Researcher: The target is the Inhibitor I9 domain-containing protein from Rhizoctonia solani.
Target sequence: MDYNMSKTPSRIIIAKDGKNIIPDRYIVELKPEGDLNGHLDWMREQAMQHSSQFEVIQKYEFINGYAAKLNGLVLENLAQRDDVKAIVADRVGTLDT
Starting design: MKVELLEDDDDSRLYKLTDDDDDDLSAYVDFQKNKEDPIAFIFFYRDGYLLYSYTITNISLIEKLIKKIKNIEELKDELEEAFEKNQ

Here is the predicted structure of the unmutated complex.
């Protein structure tokens, strides 16, 4: 029985809970061997083909990743890529004393 | 808690934080020092996996906080408390 593997720990974590979550904004981390520029080109093509939004906000070289606004089928397609290590919903806030 | 300076240039400063008692927990604090919109990005990791990310718009307070806290869990607690206050 392969019951453990059907609840595989996700290398992709999608969180949309809590407050201050930026709608449709995600942090994407690629595997160390992943090609960020090639990955982004592919994501842009997916967005065009599906008339969906894909907008890169910031690149983060130290995690081999990026922040982007994306949704719908493009997000689903992203989650299926082998070069993706993690997807996390971004949050924004201000530290006032 | 140990604080390592990984990068420091005109546009950004990157710290890596690790706990003395929990080698599996770490955080990165990336200060983007763009002139008109200084912000910090904070990424929390456990066992090499990214768990949380935060975008912070008051980076002077974040540097004071990093100097004050004793561990990474305390940093996370302070960020969550600040987010609740700013609702």
């Amino acid at each position: 029985m392969d019951y453990n593997m059907s609840k595989t720990p996700s290398r992709i974590i999608i969180a949309k809970d809590g407050k201050n979550i930026i709608p449709d904004r995600y942090i994407v981390e690629l595997k160390p061997e992943g090609d960020l520029n090639g990955h982004l080109d592919w994501m842009r093509e997916q967005a065009m083909q599906h008339s969906s939004q894909f907008e890169v906000i910031q690149k983060y070289e130290f995690i081999n990743g990026y922040a982007a606004k994306l949704n719908g089928l493009v997000l689903e397609n992203l989650a299926q890529r082998d070069d993706v290590k993690a997807i996390v919903a971004d949050r924004v806030g201000t530290l006032d004393t | 808690m140990k604080v390592e300076l990984l990068e420091d240039d005109d546009d950004s400063r990157l710290y890596k934080l690790t706990d003395d008692d929990d080698d599996d927990l770490s955080a990165y604090v990336d200060f983007q020092k763009n002139k008109e919109d200084p912000i910090a990005f904070i990424f929390f990791y456990r066992d090499g996996y990214l768990l949380y990310s935060y975008t912070i718009t008051n980076i002077s307070l974040i540097e004071k906080l990093i100097k004050k806290i004793k561990n990474i869990e305390e940093l996370k607690d302070e960020l969550e408390e600040a987010f609740e206050k700013n609702q």

Modeller: Nobody has tested binding here; the structures and every effect described are computed by a structure prediction model, not measured.

Researcher: Take the starting design as the reference. The first variant combines Phe41Met and Glu80Asp. In the binder, Phe41 lies on strand 4 against the target's Gln58 and Tyr60, and Glu80, on helix 2, forms a salt bridge with the target's Arg91. What happens?

Modeller: The pair is predicted to be harmless, ranking level with the reference, which stays. Met41 keeps Tyr60 but loses Gln58, and Asp80 has no lasting partner. Its shorter side chain may not reach Arg91.

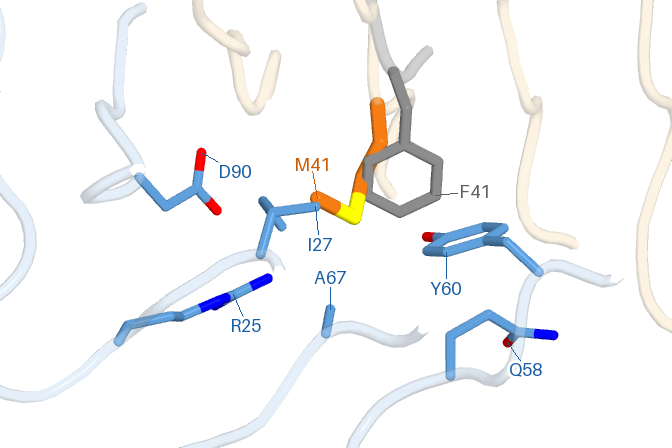
Phe41Met in close-up, old side chain gray and new one orange, with the target's Gln58, Tyr60 and Asp90 among the residues in blue. Dashes in these pictures mark polar contacts in a single prediction; the discussion ignores those that don't recur across predictions.

Researcher: What about Glu80Gln alone, at that same salt bridge with the target's Arg91?

Modeller: Predicted affinity is essentially unchanged, and the reference stands. Gln80 carries no charge and makes no steady contact; binder Asp30 also loses its contact with the target's Phe62. The modelled salt bridge probably contributes little in this design.

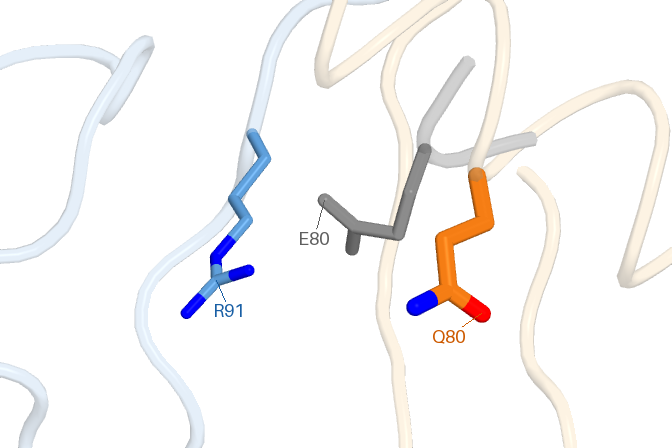
Glu80Gln beside the target's Arg91.

Researcher: Next come Tyr28Phe, Thr55Tyr and Asn86Glu together. Tyr28 packs against the target's Phe62. On strand 5, Thr55 hydrogen-bonds to Asp90, pairs backbone to backbone with Arg91 and Gly93, and touches Val92. Asn86, on helix 2, hydrogen-bonds to the backbone of Thr94.

Modeller: This variant is predicted to be tolerated, with no real change in rank, so it isn't carried forward. Phe28 still covers the target's Phe62, as an aromatic ring should. Tyr55 keeps only the backbone pairing with Gly93, while Glu86 rests against Thr94 without the old hydrogen bond. The three effects can't be separated.

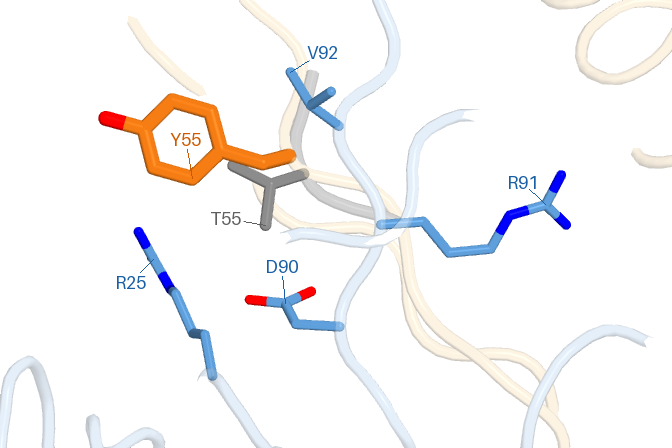
Thr55Tyr with the target's Arg25, Asp90, Arg91 and Val92.

Researcher: Does Tyr54Phe matter? Tyr54 is on strand 5 and only grazes the target's Asp90 and Arg91.

Modeller: It ranks about level, so the reference remains. Phe54 lies more firmly against Arg91. The lost hydroxyl had no recorded hydrogen bond, which may be why its removal costs nothing.

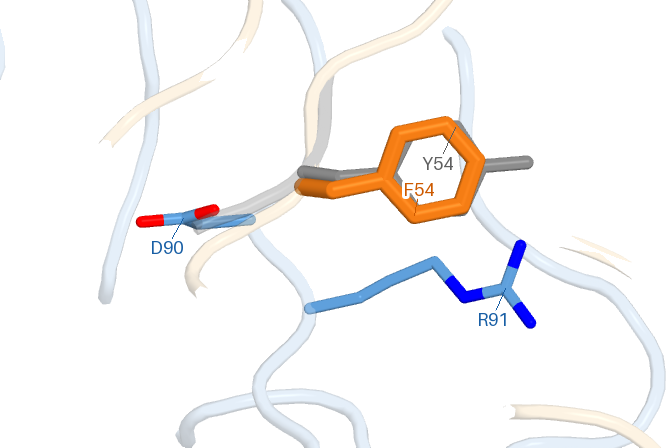
Tyr54Phe near the target's Asp90 and Arg91.

Researcher: The next variant has Leu50Glu, Asn58Asp and Leu79Gln. Leu50 packs against the target's Ile27 and Val88. Asn58, in a loop, packs on Leu95 and hydrogen-bonds to its backbone; Leu79, on helix 2, also packs on Leu95.

Modeller: The combination is predicted to be harmful, and the reference is kept. The model can't place this variant reliably, so its new contacts can't be read. One likely problem is putting charged or polar groups against a largely nonpolar surface, though no single substitution can be blamed.

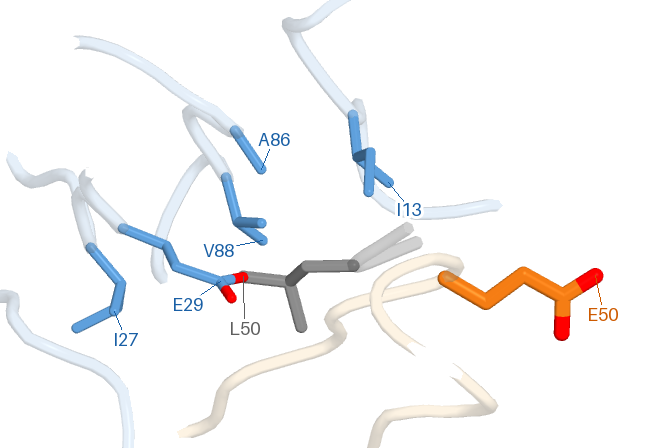
Leu50Glu with the target's Ile13, Ile27, Glu29, Ala86 and Val88.

Researcher: And Asn58Phe by itself, where Asn58 packs on the target's Leu95 and bonds to its backbone?

Modeller: It ranks worse, so the reference doesn't change. Again there is no dependable placement to inspect. Phe can't replace the side-chain hydrogen bond, and its bulk may not suit this loop.

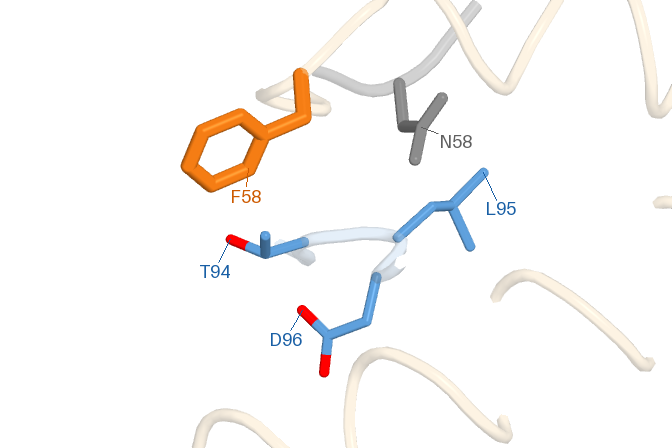
Asn58Phe with the target's Thr94, Leu95 and Asp96.

Researcher: Now Tyr52Glu. Tyr52 is on strand 5, with only a slight contact to the target's Val88.

Modeller: Predicted affinity is higher, and this variant becomes the reference. Glu52 itself only grazes the target's Arg91, but neighbouring Ser53 gains packing on Ile27 and backbone pairing with Arg91. A negative charge near Arg91 is plausibly favorable.

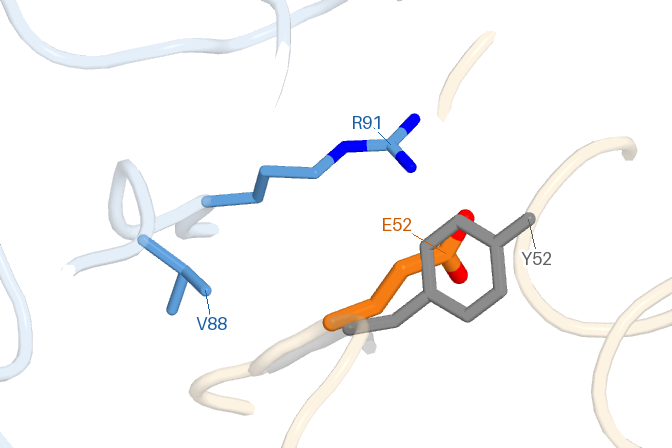
Tyr52Glu with the target's Val88 and Arg91.

Researcher: On that reference, try Thr55Arg with Phe83Ser. Thr55 now pairs through its backbone with the target's Arg91 and Gly93 and packs on Val92. Phe83, on helix 2, covers Asn20, Arg91, Val92 and Gly93.

Modeller: Together they are predicted to be harmless, and the reference stays. Arg55 keeps the backbone pairing but sits near the target's Arg25, a like charge. Ser83 bonds through its backbone to Asn20 and through its side chain to the backbone of Val92. Elsewhere, binder Ser53 loses its bond to Asp90 and Thr57 its bonds to Gly93. Gains and losses may simply offset.

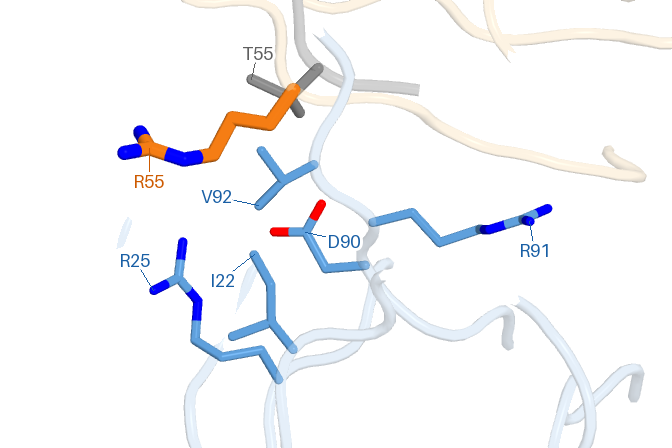
Thr55Arg with the target's Ile22, Arg25, Asp90, Arg91 and Val92.

Researcher: What does Leu65Thr do? Leu65 is on helix 1 and lightly touches the target's Leu95.

Modeller: This one ranks better and is carried forward as the new reference. Thr65 packs on Leu95, and binder Glu52 now forms a salt bridge with Arg91, while Glu80 loses its own. The contacts don't clearly explain why Thr outdoes Leu here.

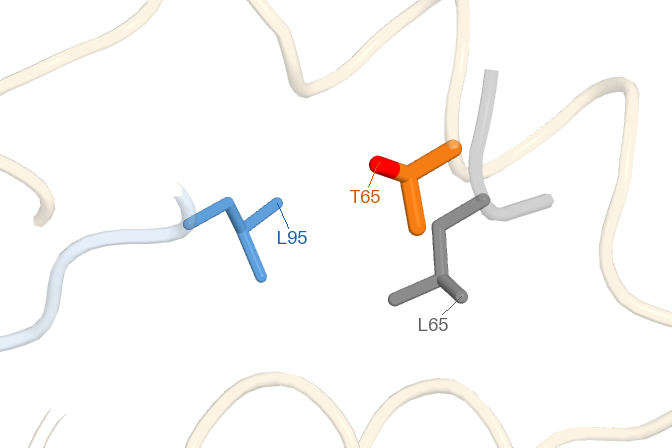
Leu65Thr beside the target's Leu95.

Researcher: Then Gly48Met plus Ser53Glu. Gly48, in a loop, hydrogen-bonds through its backbone to the target's Lys85. Ser53 packs on Ile27, hydrogen-bonds to Asp90 and pairs backbone to backbone with Arg91.

Modeller: The pair is predicted to be severely damaging, so the reference holds. The model finds no trustworthy arrangement for either new side chain. Glu53 would bring a negative charge towards the target's Asp90, a likely source of repulsion, but Gly48Met may share the blame.

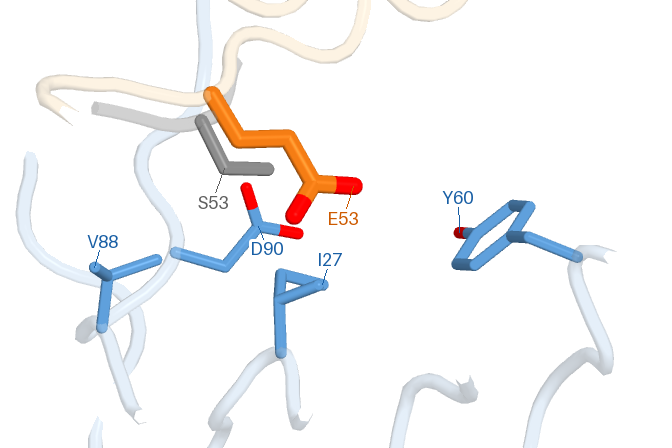
Ser53Glu laid onto the earlier design's pose, with the target's Ile27, Tyr60, Val88 and Asp90.

Researcher: The next set is Phe41Lys, Leu50Phe and Ser53Ala. Phe41 packs on the target's Gln58 and Tyr60, Leu50 on Ile27 and Val88, and Ser53 has the contacts just described.

Modeller: The set is predicted to be advantageous and becomes the reference. Lys41 packs on Ile27 and Tyr60 and forms a salt bridge with Asp90, a match of opposite charges. Phe50 spreads over Ile27, Glu29, Ala86 and Val88. Ala53 gives up the hydrogen bond to Asp90 but keeps its backbone pairing with Arg91. Gly48's bond to Lys85 disappears. Which substitution matters most is unresolved.

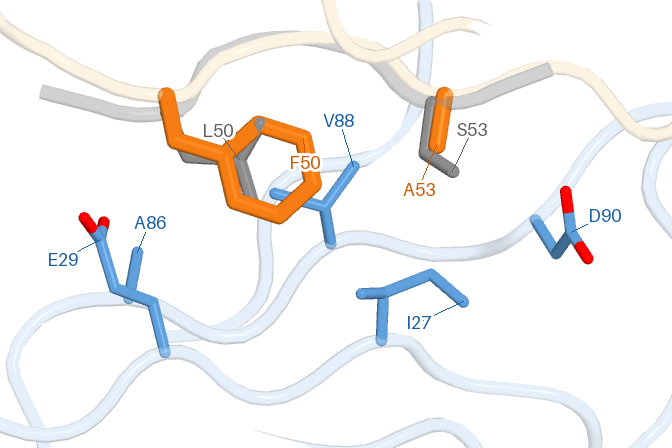
Leu50Phe and Ser53Ala with the target's Ile27, Glu29, Ala86, Val88 and Asp90.

Researcher: How about Leu61Gly and Ile62Lys? Leu61, in a loop, packs on the target's Thr97; Ile62, at helix 1, packs on Leu95.

Modeller: Predicted affinity is higher again, and both substitutions are kept in a new reference. Gly61 touches nothing steadily. Lys62 still packs on Leu95 and adds a side-chain hydrogen bond to its backbone, so it may offer both nonpolar and polar contact. Binder Leu51 also gains packing on Ile13. The two changes weren't separated.

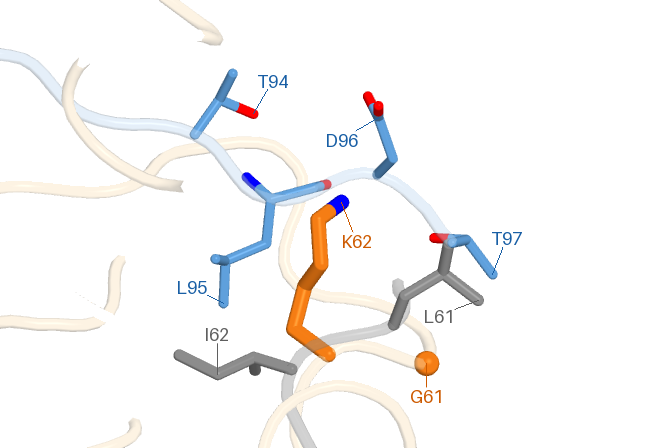
Leu61Gly and Ile62Lys with the target's Thr94, Leu95, Asp96 and Thr97.

Researcher: Now Lys41Trp, Ile56Asn and Lys62Ser. Lys41 has its salt bridge with the target's Asp90 and its packing on Ile27 and Tyr60; Ile56 and Lys62 both hold Leu95.

Modeller: The trio ranks far worse, leaving the reference in place. Trp41 packs on Gln58 and Tyr60 and hydrogen-bonds to Tyr60, but Asn56 and Ser62 make no steady contact, and the whole pose shifts. Losing the charge pair and the grip on Leu95 probably hurts, in proportions that can't be told.

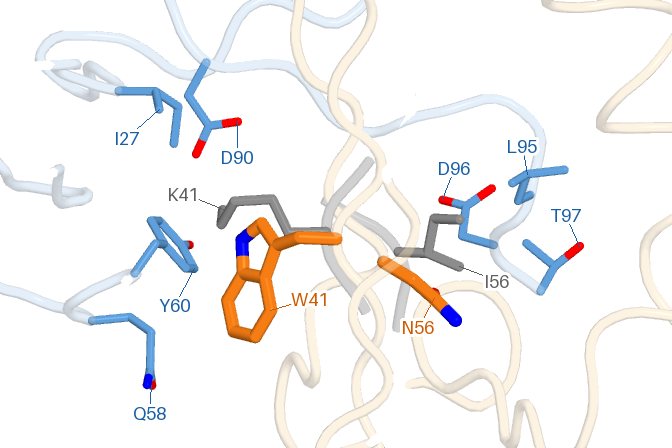
Lys41Trp and Ile56Asn with the target's Ile27, Tyr60, Asp90 and Leu95 among the residues drawn.

Researcher: And Thr57Tyr alone? Thr57 sits in a loop, just brushing the target's Gly93.

Modeller: It is predicted to be strongly harmful; the reference remains. Tyr57 does pack on Val92, yet binder Leu51 loses Ile13 and Lys62 loses Leu95. The larger side chain may disturb those neighbours.

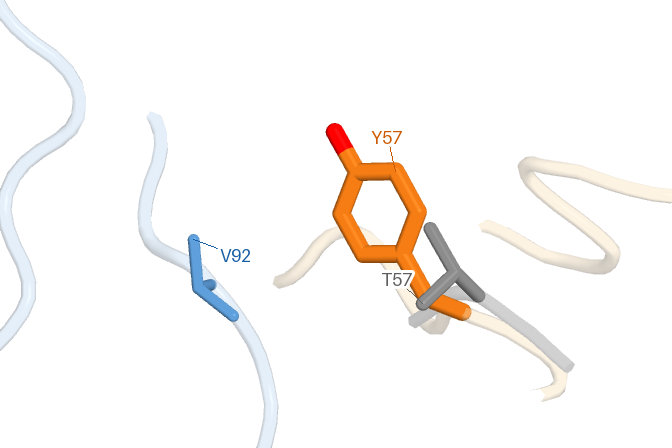
Thr57Tyr with the target's Val92.

Researcher: Consider Tyr45Lys, Leu51Asn and Glu52Asp. Tyr45 hydrogen-bonds to the target's Glu29, Leu51 packs on Ile13, and Glu52 forms the salt bridge with Arg91.

Modeller: Predicted affinity is much lower, so none is adopted. Lys45 finds no steady partner, whereas Asn51 still packs on Ile13 and Asp52 keeps its salt bridge. Polar Asn is probably a poorer match for Ile13, but the lost Tyr45 bond could matter as much.

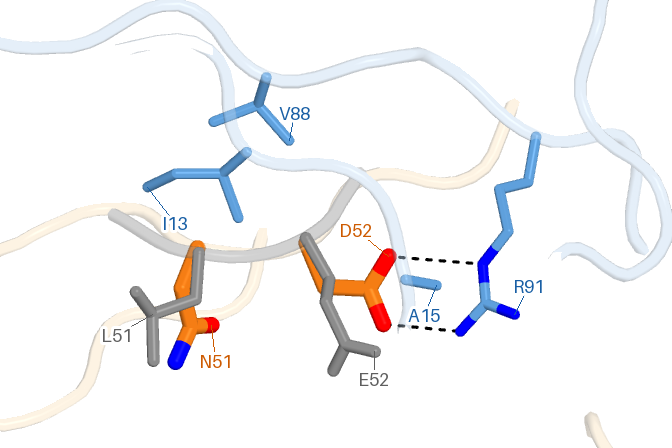
Leu51Asn and Glu52Asp with the target's Ile13, Ala15, Val88 and Arg91.

Researcher: What of Asp30Tyr? Asp30, on strand 3, packs on the target's Tyr60.

Modeller: It is predicted to be very damaging, and the reference is unchanged. Tyr30 also packs on Tyr60, and binder Ile56 even gains contact with Gly93. The listed contacts don't account for so large a drop.

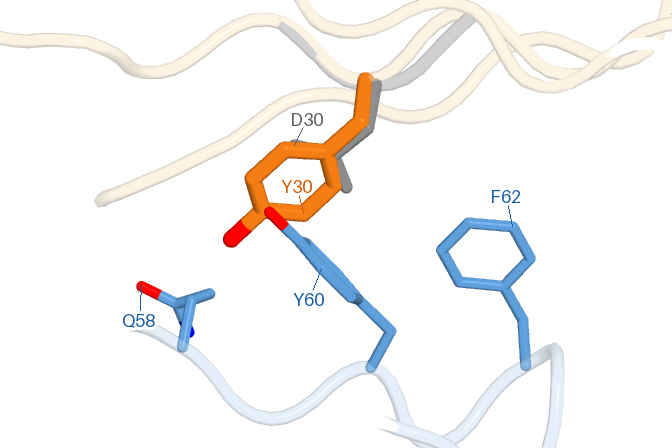
Asp30Tyr with the target's Gln58, Tyr60 and Phe62.

Researcher: Which design ends up on top?

Modeller: The variant that added Leu61Gly and Ile62Lys, which also carries Tyr52Glu, Leu65Thr, Phe41Lys, Leu50Phe and Ser53Ala. It ranks far better than the starting design, and its interface is predicted with confidence.
Final design: MKVELLEDDDDSRLYKLTDDDDDDLSAYVDFQKNKEDPIAKIFFYRDGYFLEAYTITNISGKEKTIKKIKNIEELKDELEEAFEKNQ

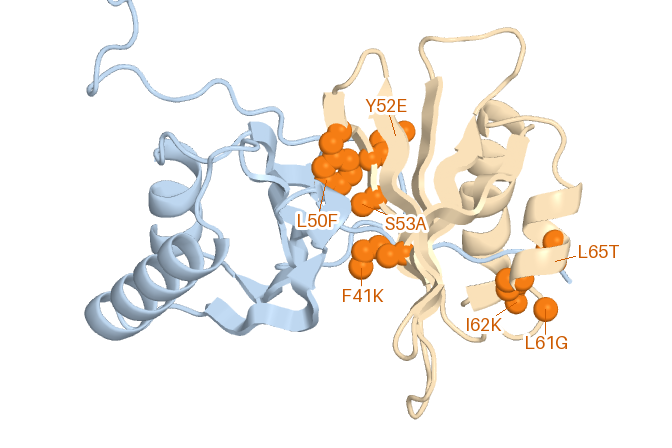
The whole final complex, target pale blue and binder pale orange, with side chains that differ from the start as orange spheres.

Researcher: So what does this target want from a binder?

Modeller: The predictions favor a nonpolar strand 5 with charges placed at its edges. Position 50 suits a large nonpolar side chain against the target's Ile27, Ala86 and Val88; Phe came in with a helpful set, Glu with a harmful one. Position 53 seems to want something small, such as Ala, beside Asp90. Glu52 helps on its own, near Arg91, and Lys41 can pair with Asp90, though its benefit was never isolated.

The target's Leu95 is the other anchor. Ile56, Lys62 and Leu79 hold it, and polar replacements at 56 and 79, or a short Ser at 62, appear only in harmful combinations. Thr65 is favored there by itself.

Some positions are forgiving: 55 accepts Tyr or Arg within neutral sets, always keeping its backbone pairing with Gly93, and the salt bridge from Glu80 looked dispensable in the starting design. Others are not. The clearest warnings, each from a lone substitution, are against Phe at 58 and, more strongly, Tyr at 57 or 30. A new contact doesn't guarantee a better predicted binder.